The target is translation initiation factor IF-1 from Mycoplasma: MSKDSSKFSLEGKVVKMVTAENVKVELSNKKVMDCHLAKKLKKYSSYILEGDPVIVEIDPYDLSKGKIIERIKVR

The starting binder is an antibody Fv: VH: EVQLVESGGGLVKPGGSLRLSCAASGFMFIINDMHWVRQTPEKRLEWVATIEFINGDTYFPDSVKGRFTISRDNAKNSLYLQMNSLRAEDTAVYYCARQNWTETKYLLVGMDVWGQGTTVTVSS VL: DIVMTQTPLSLSVTPGQPASISCKSSQRLLNSFGRTKLNWYLQKPGQSPQLLIYYASNRFSGVPDRFSGSGSGTDFTLKISRVEAEDVGVYYCMQDLDYPYTFGGGTKVEIK

Here is the predicted structure of the unmutated complex.
């Protein structure tokens, strides 16, 4: 039973970028979830704007905060 | 095999209480939104409760708000509906249902698995 | 509350012929991602409801391609291109955009 194999991803939309460690993301059921940027995305936080579609990784053993692992490129 | 099995239905007098249970198996229960939907004798479907997996938030229609509560026990893969102050119009077959997140990769689809239902009859 | 209105109340269909069911919502069902939160369910006699279509037009896994969903805005249609005996039952549309979630009144499909 590997915890890494149980993680899953959801689409989201950035509602508010407070900091790289505190990003509000709307899920497809309208629930707003607290998230943080994955380490590799912190360098590119200026690319991530309110309204941007993102992929959020969820750890089923720690549902308190999601991790933004990807910005979905529109173009 | 993915399954949901309801239990706890029965005959009760108006003003009484019942607790319904739903046992889940064959999937990771903790990451699913769970719902109760009832079917009236006239075959109309009515949503009656949701418990979301994120933060455990619960939602109810006005017809049952304040009388019904929904809860889950993730260690036992179980969902519950506590029904208080029952009325004749609560007579229905009660289904539990999951809302699947993995079918279409990051998308939340509709209610893809339903139990067989448990019958609640409220009559004097 | 979002009201879901289905027509017709019932259909009697010769095997192999098409069937069409209409569902109208009292408001648009688009979420902020541009996805239409409309589902179709079939309840076969003696069974629980089963998911057929989500997001108005996406067939759920295992659903035959004779079922198709369409529509936008507030007007939605479920079509069965060639009705088979196993398609008998009651069809429901359902919105999961906003609480309270609401179902249409159902359309009974029979074989004649």
């Amino acid at each position: 039973m590997s915890k890494d194999s149980s993680k899953f991803s959801l689409e989201g939309k950035v509602v508010k970028m407070v900091t790289a460690e505190n990003v509000k993301v709307e899920l497809s059921n309208k629930k707003v979830m607290d998230c943080h940027l994955a380490k590799k995305l912190k360098k590119y936080s200026s690319y991530i704007l309110e309204g941007d579609p993102v992929i959020v990784e969820i750890d089923p053993y720690d549902l308190s905060k999601g991790k933004i692992i990807e910005r979905i490129k529109v173009r | 095999e993915v399954q949901l099995v309801e239990s706890g239905g029965g005959l009760v007098k108006p003003g009484g209480s019942l607790r319904l249970s739903c046992a889940a198996s064959g999937f990771m229960f903790i990451i699913n939104d769970m719902h109760w939907v009832r079917q009236t004798p006239e075959k109309r479907l009515e949503w009656v409760a949701t418990i979301e997996f994120i933060n455990g938030d619960t939602y109810f229609p006005d017809s049952v708000k304040g009388r019904f509560t929904i809860s889950r026990d993730n260690a036992k893969n179980s969902l519950y509906l506590q029904m208080n102050s029952l009325r004749a119009e609560d007579t229905a077959v009660y289904y539990c249902a999951r809302q699947n997140w993995t079918e279409t990769k990051y998308l939340l689809v509709g209610m893809d698995v339903w139990g067989q239902g448990t019958t609640v009859t409220v009559s004097s | 509350d979002i009201v879901m209105t289905q027509t017709p109340l019932s259909l009697s269909v010769t095997p192999g012929q098409p069937a069409s069911i209409s569902c109208k919502s009292s408001q648009r069902l688009l979420n902020s991602f541009g996805r239409t939160k409309l589902n179709w369910y079939l309840q076969k006699p003696g069974q629980s409801p089963q998911l057929l279509i989500y997001y108005a037009s996406n067939r759920f896994s295992g659903v035959p391609d004779r079922f198709s969903g369409s529509g936008s805005g507030t007007d939605f249609t479920l079509k069965i291109s060639r009705v088979e005996a196993e398609d008998v039952g009651v069809y429901y549309c359902m919105q999961d955009l906003d609480y309270p979630y609401t179902f249409g009144g159902g359309t009974k499909v029979e074989i004649k």

The site spans target strand residues F8 to K13, E26, L27, K30, K31, M33, P53 and I55, plus loop residues S5, S28, N29, P60, Y61 and L63. Antibody residues carry VH or VL and are numbered sequentially along each chain; unprefixed residues are the target's. Every structure and binding effect here is computed, not measured. Each design is made from the best so far, called the parent.

Problem: VH D57 forms a salt bridge with K31, while VL F33 lies against E11, G12, K13, L27 and S28. Would VH D57→L/VL F33→L be predicted to lose grip on the target?

Solution: No, its predicted grip stays about the same, and the parent stands. VL L33 keeps all those neighbours but L27. VH L57 only grazes K31, which also loses its bonds to VH E52 and VH Y59. Either replacement could be masking the other's effect.

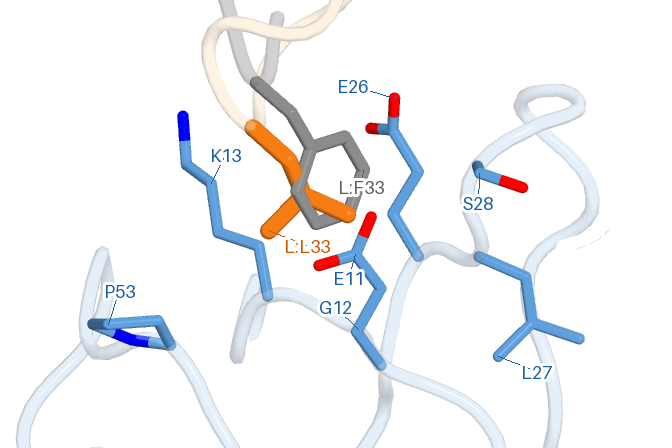
VL F33→L beside target E11 to K13 and E26 to S28, with the old side chain gray, the new one orange and target residues blue. In every panel, a dashed line is a polar contact in that particular model; the discussion ignores those that don't recur across predictions.

Problem: VL S32 hydrogen-bonds to K13 and E26, and VL R35 makes a salt bridge with E11. True or false: VL S32→G/VL R35→I is expected to favor binding.

Solution: False; it is predicted to disfavor binding. The complex cannot be modelled with confidence, so lost polar bonds are only a plausible explanation.

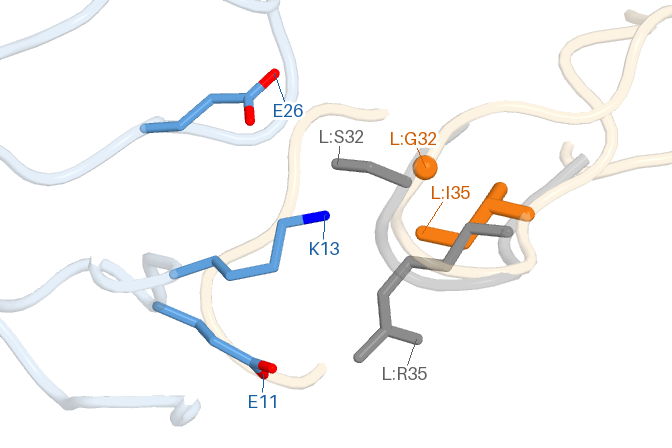
VL S32→G/VL R35→I with target E11, K13 and E26.

Problem: VH F53, in CDR-H2, rests on hydrophobic F8 and L63. Evaluate VH F53→W: better binder, worse binder, or equivalent?

Solution: About equivalent in the prediction, so the parent stays. Tryptophan additionally reaches L10 and I58, but the extra contact brings no clear benefit.

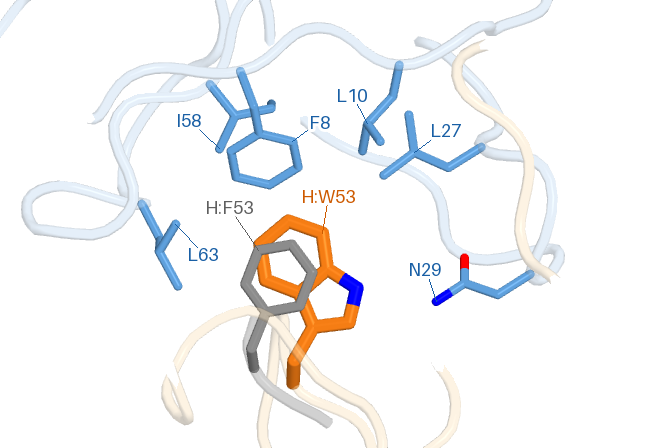
VH F53→W among target F8, L10, I58 and L63.

Problem: VH L108, in CDR-H3, only brushes S28 and N29, and VL K37, in CDR-L1, grazes S28. What does VH L108→R/VL K37→R do to the strength of the complex?

Solution: It strengthens the modelled complex, and both replacements carry forward. VH R108 settles against S28 and N29, VH W101 gains L27, and VL R37 makes no lasting target contact. A long polar side chain may suit this polar loop, but neither replacement can be credited alone.

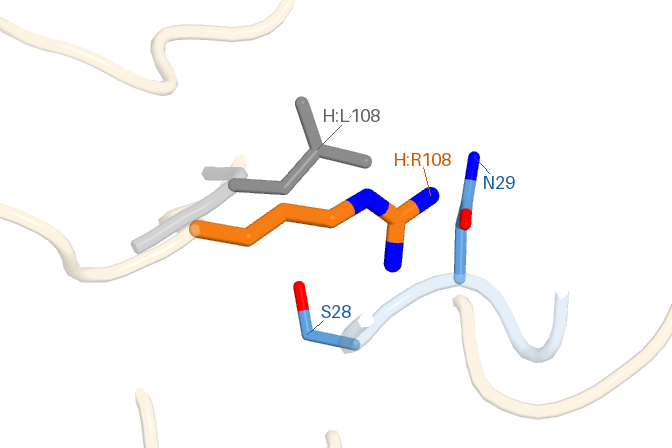
VH L108→R beside target S28 and N29.

Problem: VH I30, in CDR-H1, scarcely reaches P60. If VH I30→R were made, would the binder lose grip?

Solution: No, its predicted grip tightens, and this becomes the parent. Arginine hydrogen-bonds to the P60 backbone and lies against P60 and Y61, while VH I54 picks up M33. Its reach probably helps secure this target loop.

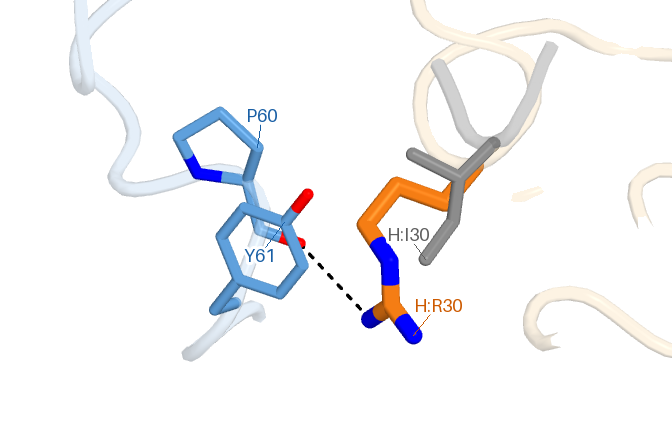
VH I30→R beside target P60 and Y61.

Problem: VH R30 now engages both P60 and Y61. True or false: relative to the parent, VH R30→W would favor binding.

Solution: False; computed binding weakens. The hydrogen bond to the P60 backbone and the Y61 contact survive, but packing against P60 goes. A rigid ring may follow this loop less well than flexible arginine.

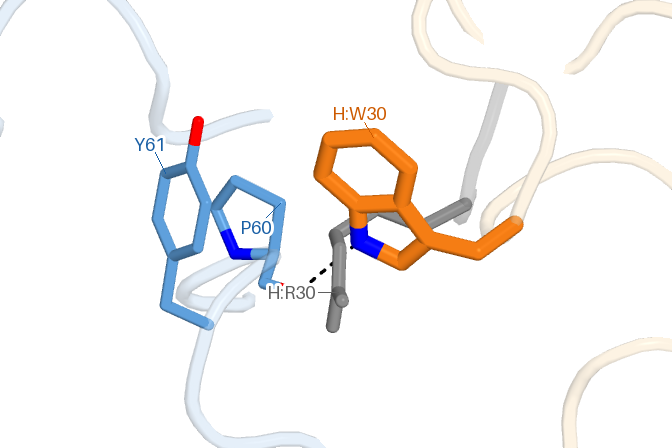
VH R30→W beside target P60 and Y61.

Problem: VH I31, also in CDR-H1, sits against F8 and P60. Is VH I31→F a better binder, a worse binder, or equivalent?

Solution: A far worse binder, by prediction. Phenylalanine adds I58 and L63, but VH R30 loses Y61 and VH F53 loses L63. The larger side chain seems to crowd its neighbours out of place.

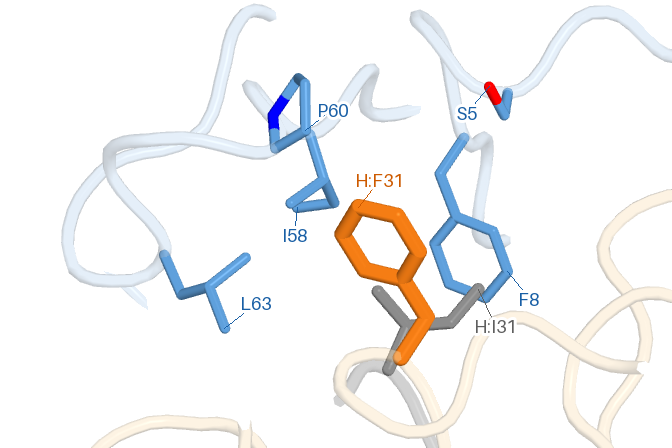
VH I31→F among target F8, I58, P60 and L63.

Problem: VH R108 lies along S28 and N29. What does VH R108→G do to the strength of the complex?

Solution: It weakens the predicted complex. Glycine has no steady hold on the target, and although VH W101 gains S28, that apparently cannot replace the missing side chain.

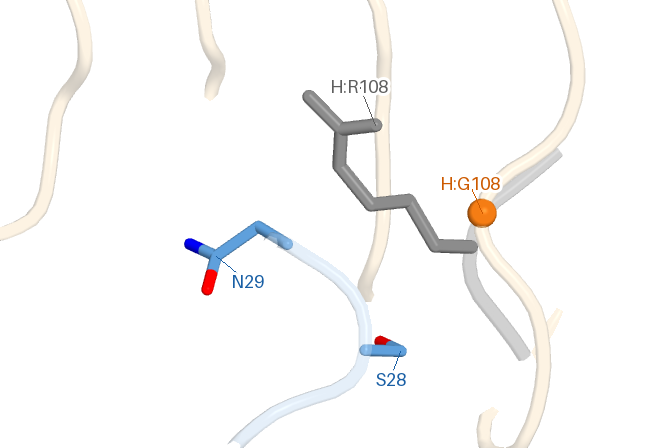
VH R108→G beside target S28 and N29.

Problem: VL F33, in CDR-L1, covers E11 to K13, L27 and S28. Would a VL F33→Q variant lose grip?

Solution: No, its computed grip is about the same, and the parent is kept. Glutamine touches G12 and hydrogen-bonds to the backbone of E26 and L27. VL L97 gains K30, while VL S32 loses its bond to K13. New polar bonds may roughly repay the lost packing.

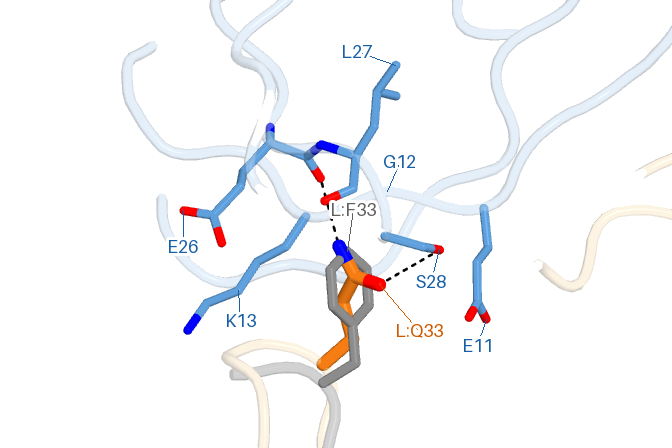
VL F33→Q with target G12, K13, E26 and L27.

Problem: VL R35, in CDR-L1, leans on E11 and pairs with its charge. True or false: VL R35→V would favor binding.

Solution: False; it disfavors binding in the model. Short, uncharged valine makes no stable target contact. The lost salt bridge probably outweighs gains elsewhere, including VH L107 against E11 and VL F33 against E26.

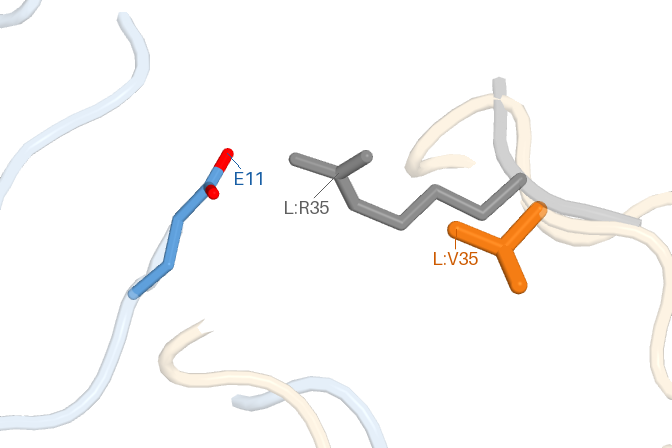
VL R35→V beside target E11.

Problem: VL F33 still spans E11 to K13, L27 and S28. Evaluate VL F33→L on its own: better, worse, or equivalent?

Solution: A better predicted binder, and the new parent. Leucine keeps all but L27; VL S32 loses its K13 bond, and VH D57 gains packing against K31. A smaller hydrophobe may fit better over G12. This suggests VH D57→L cancelled a benefit in the first design, though the parent differed then.

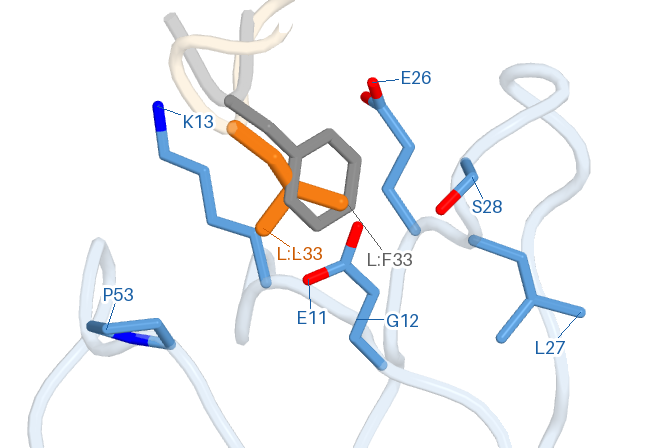
VL F33→L with target E11, G12, K13, L27 and S28.

Problem: VH E52, in CDR-H2, touches K31 and forms a salt bridge with it. What does VH E52→D do to the strength of the complex?

Solution: It strengthens the computed complex and is carried forward. The salt bridge remains, VH N55 hydrogen-bonds to K31, and VH D33 bonds to N29. VH I54 shifts from M33 to K31, while K31 loses its VH Y59 bond and VH D57 packing. The shorter acid seems to allow a better arrangement around this lysine.

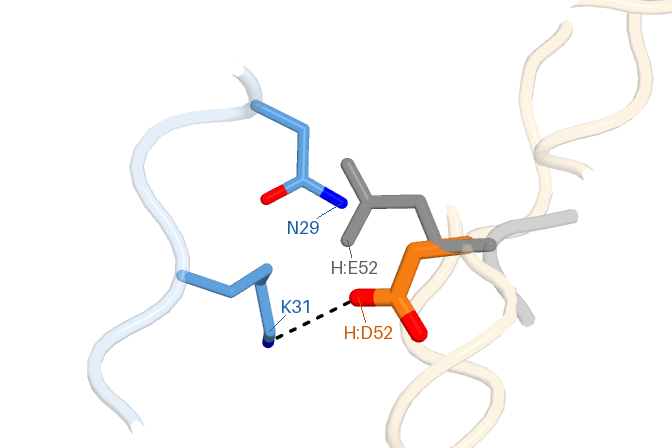
VH E52→D beside target N29 and K31.

Problem: VH R30 holds P60 and Y61, and VL R35 pairs with E11. If VH R30→L/VL R35→I were made, would it lose grip?

Solution: Yes, its predicted grip loosens greatly. VH L30 keeps only packing against P60, and VL I35 has no steady partner. VH Y106 also loses packing against E11, as does VL L33 against P53. Removing polar anchors from two parts of the site probably compounds the damage.

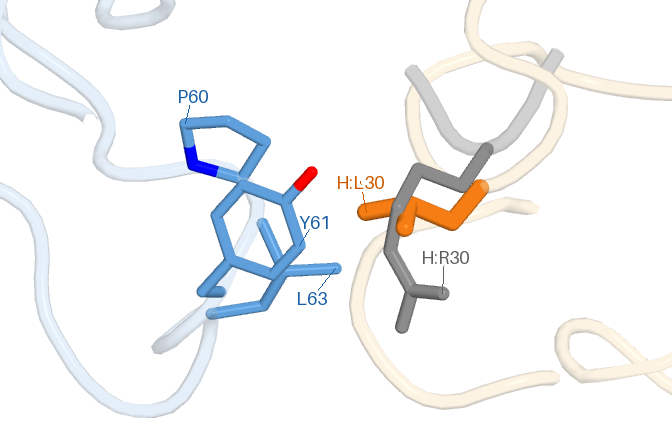
VH R30→L with target P60, Y61 and L63.

Problem: The parent retains the salt bridge from VL R35 to E11. True or false: VL R35→Y would favor binding.

Solution: False; binding is expected to weaken. Tyrosine touches and hydrogen-bonds to E11, and VH I54 regains M33, but a neutral donor appears to be a poor substitute for arginine.

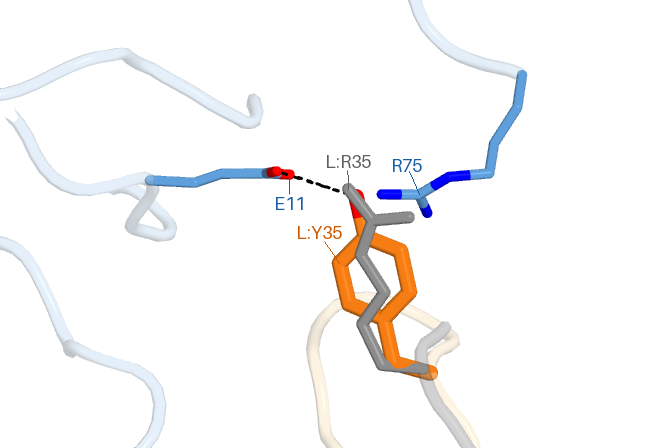
VL R35→Y with target E11 and R75.

Problem: VH R108 rests against the loop at S28 and N29. Does VH R108→I give a better, worse or equivalent binder?

Solution: A worse one, as modelled. Isoleucine keeps both contacts and adds L10, but among other shifts VH R30 loses packing against P60 and VL S32 loses its E26 bond. Together with the glycine result, this suggests the position needs length or polarity beyond simple contact.

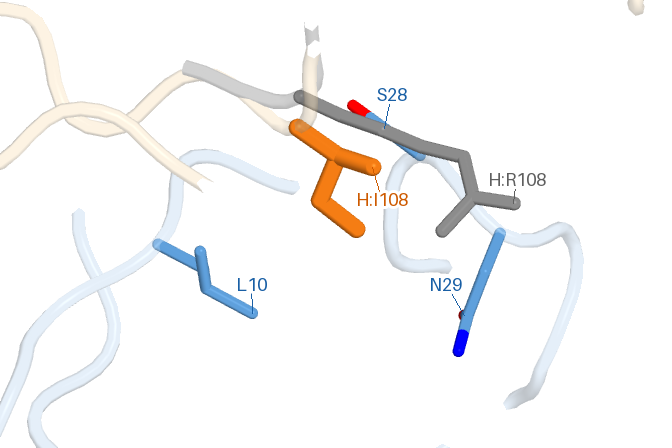
VH R108→I with target L10, S28 and N29.

Problem: VH Y106, in CDR-H3, covers S9, L10, E11 and I55, and its backbone hydrogen-bonds to that of E11. What does VH Y106→I do to the strength of the complex?

Solution: It is predicted to weaken it. The backbone bond persists, but the L10 and I55 contacts disappear. The broad ring probably covers this hydrophobic strand surface better than isoleucine can.

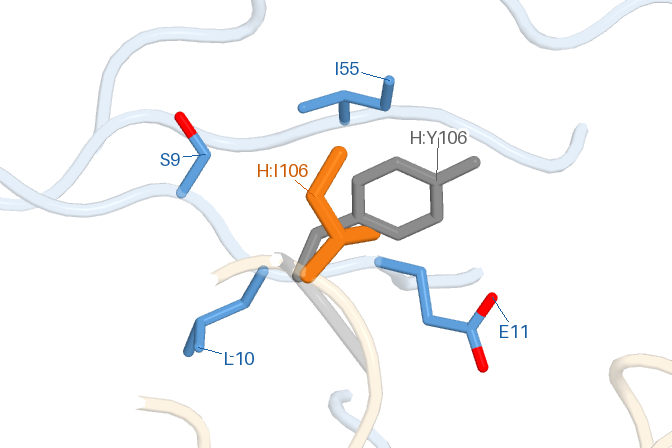
VH Y106→I among target S9, L10, E11 and I55.

Problem: VL R35 has E11 as its salt-bridge partner. Would VL R35→K lose grip on the target?

Solution: Yes, its computed grip loosens. Lysine keeps the salt bridge, so the contacts do not explain the loss. Arginine's flat, branched tip may meet the carboxylate with better geometry.

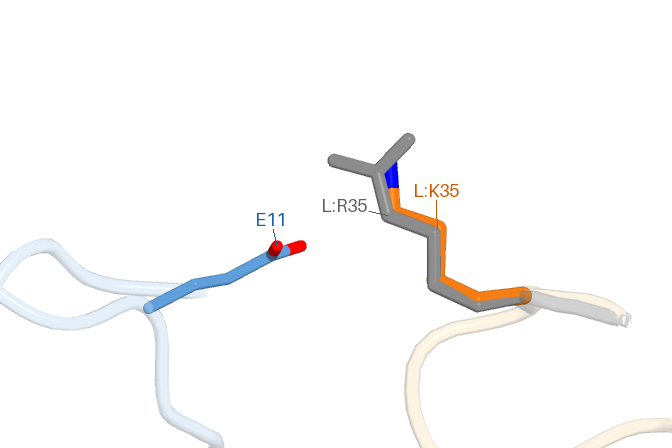
VL R35→K beside target E11.

The best design carries VH I30→R/VH E52→D/VH L108→R/VL F33→L/VL K37→R. It is predicted to bind far better than the start, with a confidently modelled interface.

Its sequence is: VH: EVQLVESGGGLVKPGGSLRLSCAASGFMFRINDMHWVRQTPEKRLEWVATIDFINGDTYFPDSVKGRFTISRDNAKNSLYLQMNSLRAEDTAVYYCARQNWTETKYLRVGMDVWGQGTTVTVSS VL: DIVMTQTPLSLSVTPGQPASISCKSSQRLLNSLGRTRLNWYLQKPGQSPQLLIYYASNRFSGVPDRFSGSGSGTDFTLKISRVEAEDVGVYYCMQDLDYPYTFGGGTKVEIK

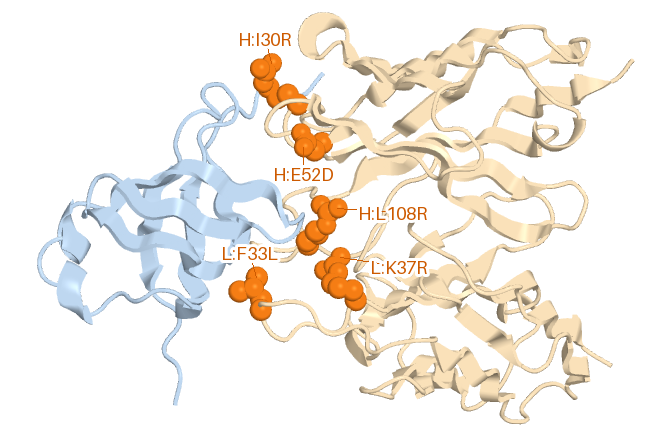
The whole final complex, with the target pale blue, the binder pale orange and side chains that differ from the start as orange spheres.

For this target, the predictions favor arginine at three positions: VH 30 against P60 and Y61, VH 108 against S28 and N29, and VL 35 opposite E11, where even lysine falls short. Acids meet the target's lysines, with VH D52 and VH D57 at K31 and VL D98 at K30. At VH 52, aspartate is preferred to glutamate.

The hydrophobic contacts appear to depend on fit more than bulk. The predictions favor tyrosine at VH 106 across L10 and I55, compact isoleucine at VH 31 against F8 and P60, and leucine at VL 33 over G12. Phenylalanine is enough at VH 53. They argue against enlarging VH 31 to phenylalanine, trimming the ring from VH 106, or trading the three arginines for hydrophobic side chains, even when the replacement touches more of the target.